# A minibinder at the surface of a mosquito odorant-binding protein

The starting design is an 80-residue minibinder with three helices and a short tail, set against putative odorant-binding protein 56a from Aedini mosquitoes. Its first helix lies along the target's N-terminal segment, while the second and third meet the body of the protein.

Target: MTSIRLLGLIVFAGVLGQCASQISSDDAKKIDDYRKECVELSDVSVESAVKIHSGVEIEDPDWSTKRYVQCFFQKMQFMDENGVMLKDAVVEFFSRIQDESRAKAMVQNCDIQKENPLDTAYAVLVCYQRNKN

Starting design: SAEEEAERAARETIRELRRLLEDLKSGRKTARQANRELQAIFIEFLKNKAPKMSPKLREEVLEAFLDMFFIVDFDYADDN

Computed backbone of the complex, before any changes:
Amino acid sequence: MTSIRLLGLIVFAGVLGQCASQISSDDAKKIDDYRKECVELSDVSVESAVKIHSGVEIEDPDWSTKRYVQCFFQKMQFMDENGVMLKDAVVEFFSRIQDESRAKAMVQNCDIQKENPLDTAYAVLVCYQRNKN
Amino acid sequence: SAEEEAERAARETIRELRRLLEDLKSGRKTARQANRELQAIFIEFLKNKAPKMSPKLREEVLEAFLDMFFIVDFDYADDN
Repeated sequence: MTSIRLLGLIVFAGVLGQCASQISSDDAKKIDDYRKECVELSDVSVESAVKIHSGVEIEDPDWSTKRYVQCFFQKMQFMDENGVMLKDAVVEFFSRIQDESRAKAMVQNCDIQKENPLDTAYAVLVCYQRNKN
Repeated sequence: SAEEEAERAARETIRELRRLLEDLKSGRKTARQANRELQAIFIEFLKNKAPKMSPKLREEVLEAFLDMFFIVDFDYADDN
């Protein structure tokens, strides 16, 4: 008898075993740990977290959703403790997984600042999602 | 039973994700193609499969989707 948890572990094993990207398996593990930590810290629903990373639009994002995005951006060092986007760090990271000129254009097109870190983080995320294609 | 049908739907979804991962690993699909297919599988799941599942089963499948979106975004992102 194979449980759903066991089938899910097979999918997880694919993440842990991959070295084909320009992001090392150690770095991918750290990023995955940041995601898991931020889900717990923000109380975001798993469904909303999947929508965030999938680019599927969230019609009415709640406070927990925005808190998740801020947490993840700060763990990734894309946003400082004051809610200011660290644009050079974002360009550097995305230059490792896509062309540098595309990364610079994305960050430039999405140079958004709101009154607070939650709204800033979420607005930037949505903008990045729209600029990935 | 309804519970057995929901578990079957969850296993079918996990198999779809596994096949997509194999296509990505083998190079049969680019990260962009895989992302589009993953989104389609996810939308179908939300509309037609998730409402029939217990909260626990639904969350387990959603966690697999989250892992897959991370794989596509961070392990295979550079397809151009």

Binder residues Phe42, Leu62, Leu66 and Phe69 gather around target Val50, and binder Asp67 pairs with target Arg35. All structures and shifts in binding described here come from computation, and none has been checked by experiment. Each mutant is made from the best design so far and compared with it.

## The second and third helices

Binder Asp73, in the third helix, forms a salt bridge with target Lys132. What happens with glutamate in place of Asp73?

Result: The substitution is expected to enhance affinity, and it is carried forward. Glu73 keeps the salt bridge, and its extra methylene may let the charges meet with less strain.

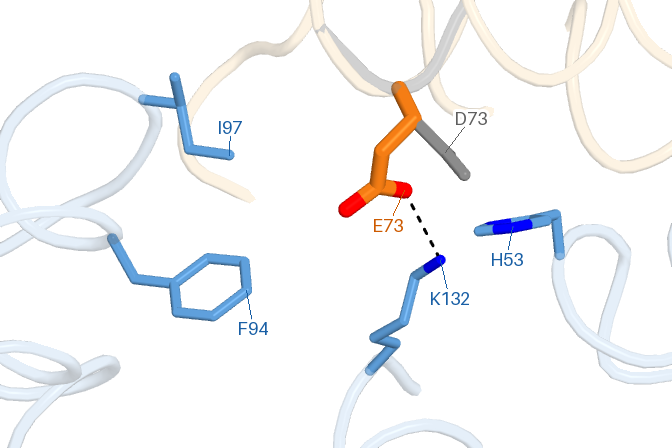
Glutamate (orange) in place of binder Asp73 (gray), with target His53, Phe94, Ile97 and Lys132 in blue. Here and below, any dashes link polar atoms that lie close in one sampled model; some don't hold up in repeat predictions, and the text doesn't count them.

Earlier in that helix, binder Leu62 rests against target Val46, Glu47 and Val50. How does phenylalanine in place of Leu62 fare?

Result: It is expected to reduce affinity, so leucine stays. The ring touches the same residues, but binder Leu46 trades target Glu47 for Lys51, and binder Phe70 loses target Phe72. The added bulk probably disturbs packing elsewhere.

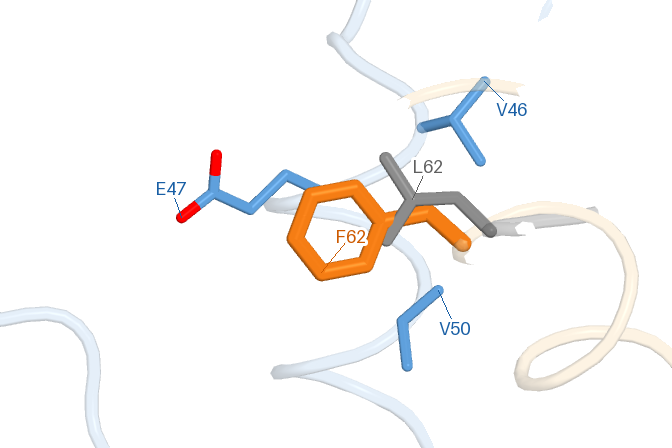
Phenylalanine in place of binder Leu62, with target Val46, Glu47 and Val50.

From the second helix, binder Gln39 hydrogen-bonds to the backbone of target Ser54. What does serine in place of Gln39 do?

Result: Reduced affinity is expected, and the mutant is set aside. Ser39 only grazes target Ser54, and is presumably too short to make the bond.

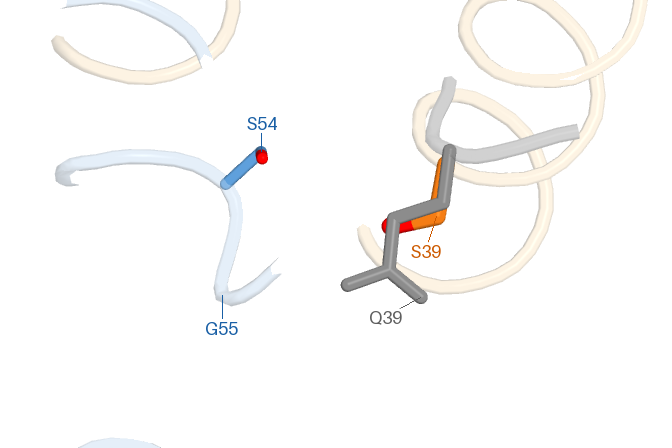
Serine in place of binder Gln39, with target Ser54 and Gly55.

Binder Phe65, in the third helix, just brushes target Val50 in the best design so far. What follows from tryptophan in place of Phe65?

Result: This mutant is expected to reduce affinity and is dropped. Trp65 sits more fully against target Val50 and binder Phe74 gains target Ala28, but the binder shifts and loses contacts with target Ile4 and Val15. Accommodating the larger ring may cost more than the closer packing returns.

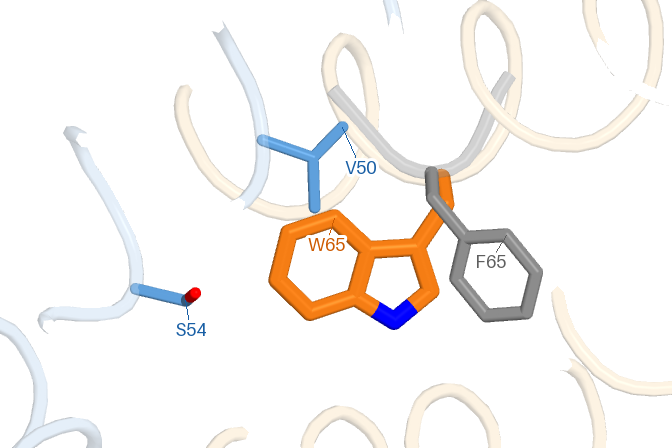
Tryptophan in place of binder Phe65 near target Val50 and Ser54, with the old binder laid onto the new pose.

## The target's N-terminal segment and the binder's tail

Binder Glu60, in the third helix, lies against target Ile4 and hydrogen-bonds to its backbone and to target Ser3. What about tryptophan in place of Glu60?

Result: Affinity is expected to stay about the same, and Glu60 remains. Trp60 finds no lasting partner, the binder shifts, and its Ala10 and Ile14 leave target Ile4. This suggests that contacts at the target's very tip contribute little.

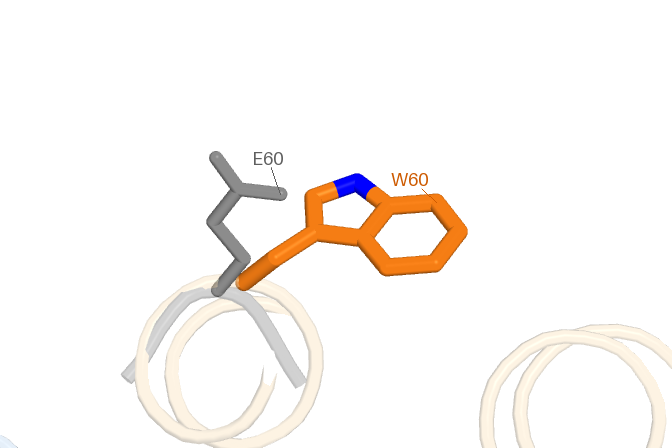
Tryptophan in place of binder Glu60, with the old binder laid onto the new pose and no target residue near enough to draw.

Asn80 ends the binder's tail and has no stable contact with the target. Does glutamine in place of Asn80 matter?

Result: No appreciable change in affinity is expected, so asparagine stays. Gln80 is equally unattached, and the loss of binder contacts with target Ile4 and Val15 has no evident cost.

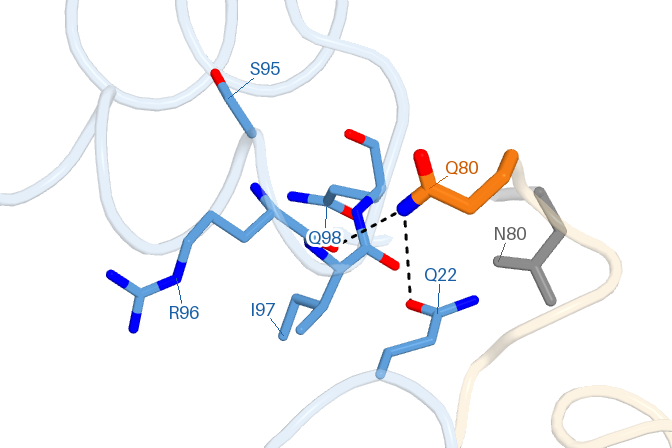
Glutamine in place of binder Asn80, with target Gln22, Arg96, Ile97 and Gln98 and the old binder laid onto the new pose.

Back in the third helix, binder Met68 leans on target Phe12. What is the effect of tyrosine in place of Met68?

Result: The substitution is expected to reduce affinity sharply and is rejected. The mutant cannot be placed reliably on the target, so its contacts are unknown. Perhaps a rigid ring cannot fit where flexible methionine does.

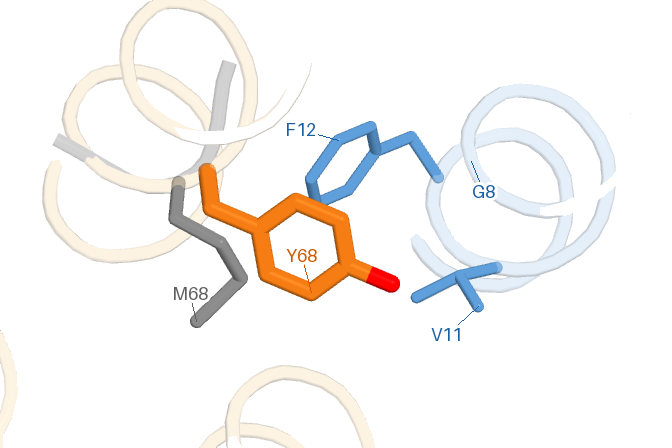
Tyrosine in place of binder Met68, laid onto the earlier design's pose beside target Gly8, Val11 and Phe12.

In the tail, binder Asp78 lightly touches target Ile97 and Gln98. How does glycine in place of Asp78 compare?

Result: Enhanced affinity is expected, and Gly78 joins Glu73 in the best design so far. Glycine only skims target Ile97, and first-helix contacts with target Ile4 and Val15 disappear, so the contacts do not explain the gain. A more flexible or less negative tail may help.

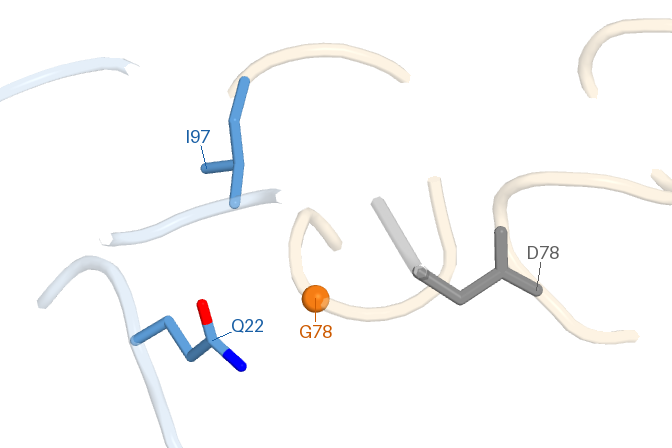
Glycine in place of binder Asp78, with target Gln22 and Ile97.

## The aromatic patch and the loop at target Val56

Binder Phe74, late in the third helix, nestles among target Ile31, Phe72 and Phe93. What comes of glutamate in place of Phe74?

Result: A large reduction in affinity is expected, and phenylalanine is retained. No dependable arrangement of the complex emerges. The likely reason is that a carboxylate gives up the ring's packing and is costly to bury among nonpolar side chains.

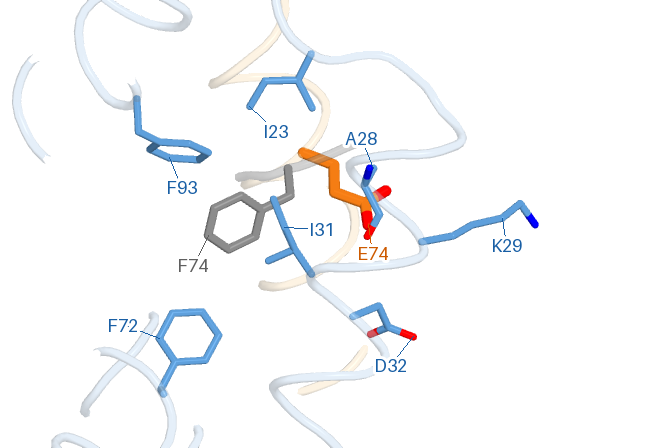
Glutamate in place of binder Phe74, laid onto the earlier design's pose with target Ile31, Asp32, Phe72 and Phe93.

Binder Gln39 still holds its hydrogen bond to the backbone of target Ser54. What happens with lysine in place of Gln39?

Result: Lysine is expected to enhance affinity greatly, and it is carried forward. The hydrogen bond gives way to packing against target Val56. Taken with the serine mutant, this suggests that reach matters more than that particular bond. The positive charge may also help, although no salt bridge appears.

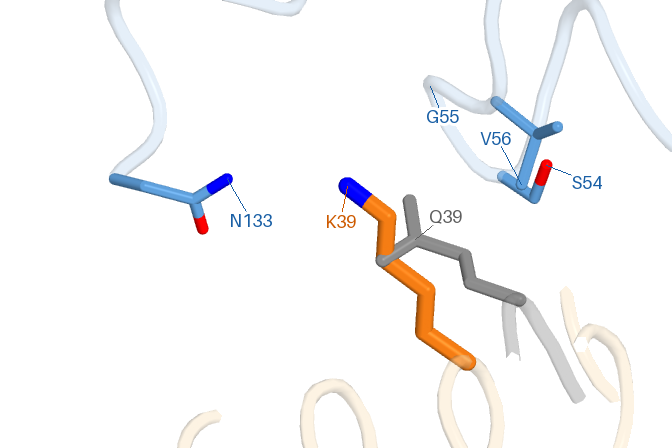
Lysine in place of binder Gln39, with target Ser54, Gly55, Val56 and Asn133.

## The first helix

Binder Arg18 makes only glancing contact with target Leu7 and Val11. What does reversing its charge, with glutamate in place of Arg18, do?

Result: Expected affinity is essentially unchanged, and arginine stays. Glu18 has no persistent contact, while binder Leu66 picks up target His53. The position seems too peripheral for its charge to count.

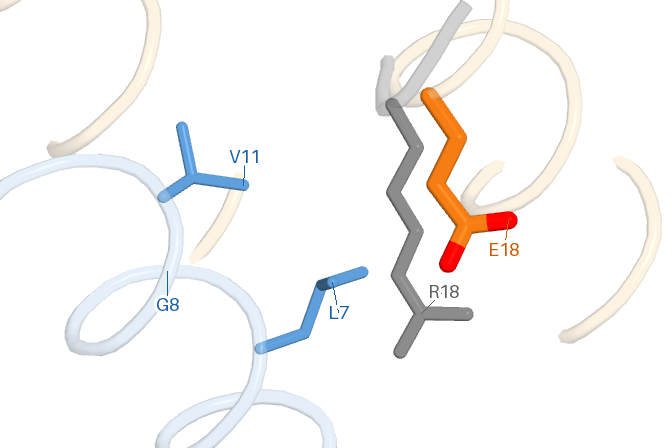
Glutamate in place of binder Arg18, with target Leu7, Gly8 and Val11.

## Where the third helix meets the tail

The backbone of binder Asp75 hydrogen-bonds to target Ser21. How does glutamate in place of Asp75 fare?

Result: It is expected to leave affinity much as it was, and is not adopted. The bond persists, as it needs no particular side chain. Glu75 adds packing against target Val15 and Gln18 while binder Phe70 loses target His53 and Phe72, so gains and losses may cancel.

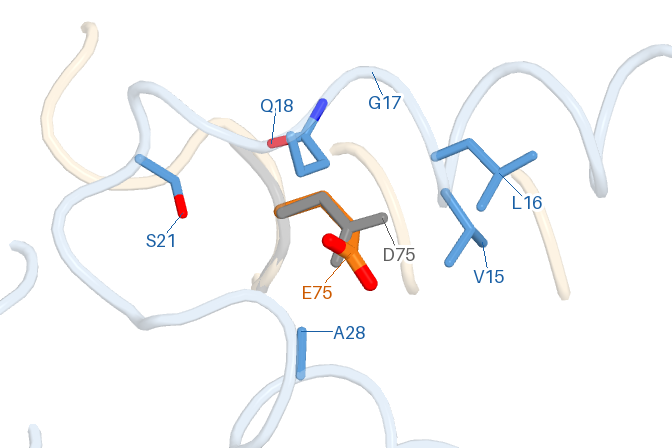
Glutamate in place of binder Asp75, with target Val15, Gln18 and Ser21.

Binder Phe70 spreads across target Ile31, Asp32, Arg35, His53 and Phe72. What about leucine in place of Phe70?

Result: Similar affinity is expected, and Phe70 remains. Leu70 keeps only target Arg35 and His53, while binder Leu66 also comes against that histidine. A smaller hydrophobic side chain apparently suffices, perhaps with its neighbor's help.

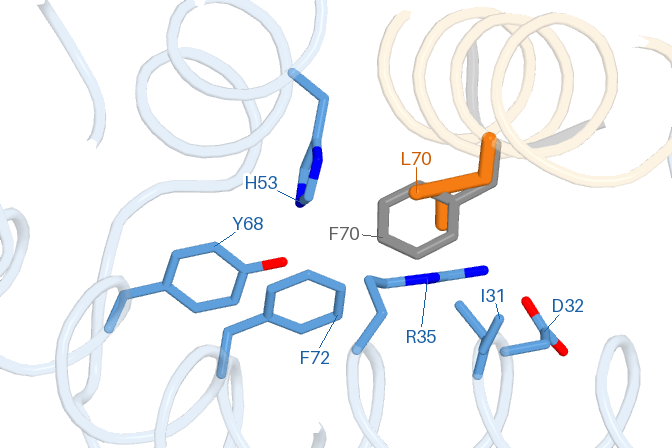
Leucine in place of binder Phe70, with target Ile31, Asp32, Arg35, His53 and Phe72.

At the end of the helix, binder Tyr76 is in faint contact with target Gln18 and Ser21. What follows from phenylalanine in place of Tyr76?

Result: Affinity is expected to hold steady, so tyrosine stays. Phe76 has no settled contact with the target, which implies that the hydroxyl and its light touches add little.

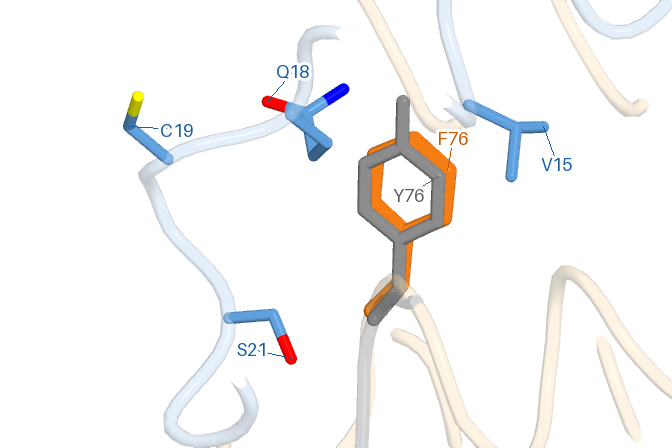
Phenylalanine in place of binder Tyr76, with target Val15, Gln18, Cys19 and Ser21.

Binder Ile71, also in the third helix, has no consistent target partner in the best design so far. What does tryptophan in place of Ile71 bring?

Result: This mutant is expected to reduce affinity substantially and is discarded. Trp71 reaches target Phe12 and Leu16, and binder Leu66 gains target His53, so the contacts alone do not account for the loss. The bulky ring may force the target's N-terminal segment into an unfavorable position.

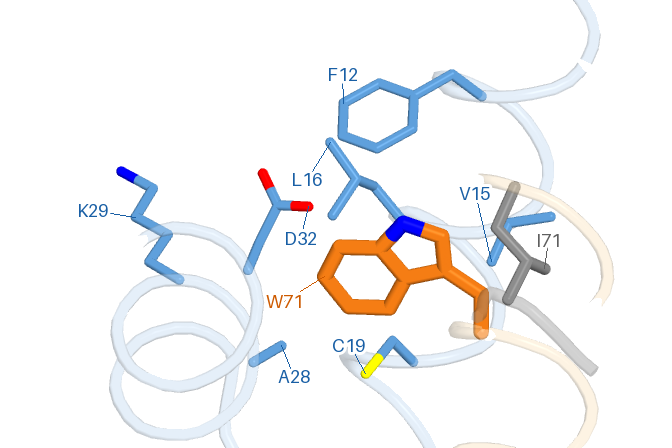
Tryptophan in place of binder Ile71, with target Phe12, Val15 and Leu16.

In the tail, binder Asp79 makes no lasting contact with the target. What is the effect of asparagine in place of Asp79?

Result: The substitution is expected to enhance affinity, and it is kept. Asn79 is just as unengaged, so no contact explains the change. As at position 78, removing negative charge from the tail may be what helps.

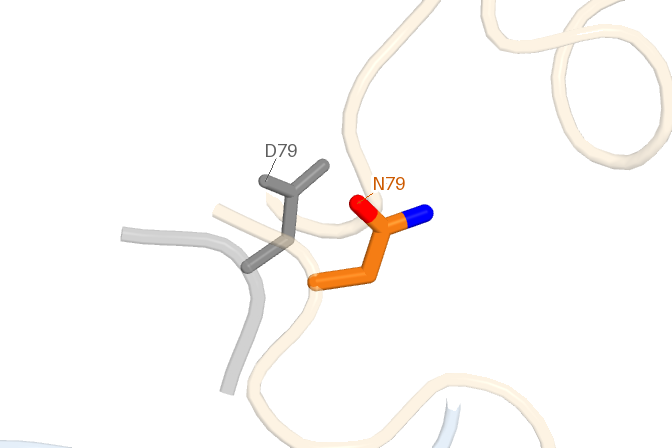
Asparagine in place of binder Asp79, with no target residue near enough to draw.

## The whole interface

The best design overall carries Lys39, Glu73, Gly78 and Asn79, which together are expected to enhance affinity greatly over the start. Its interface is modelled with confidence.

Final design: SAEEEAERAARETIRELRRLLEDLKSGRKTARQANRELKAIFIEFLKNKAPKMSPKLREEVLEAFLDMFFIVEFDYAGNN

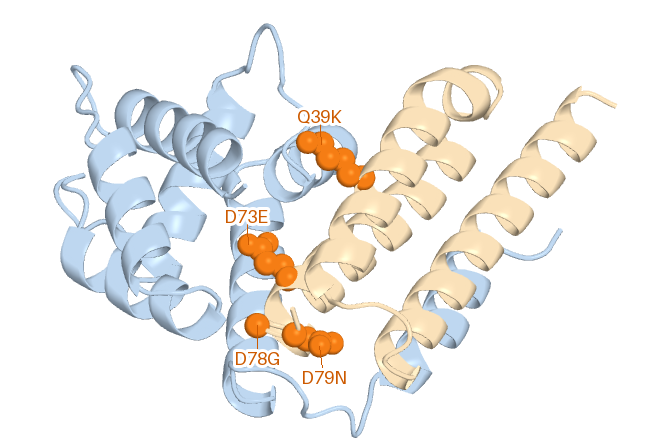
The final complex, with the target pale blue, the binder pale orange and the side chains that differ from the start as orange spheres.

What does this target want from a binder? The predictions favor a hydrophobic face, with binder Phe42, Leu62, Phe65, Leu66 and Phe69 around target Val50, and binder Phe74 against target Ile31 and Phe93. Binder position 70 accepts either phenylalanine or leucine. At the edges, they favor long side chains, with Lys39 reaching target Val56 and Glu73 pairing with target Lys132, along with a less acidic tail.

They disfavor a short side chain such as serine at binder position 39, a negative charge at 74, and bulkier aromatic residues at 62, 65, 68 and 71, even where the larger ring adds contacts.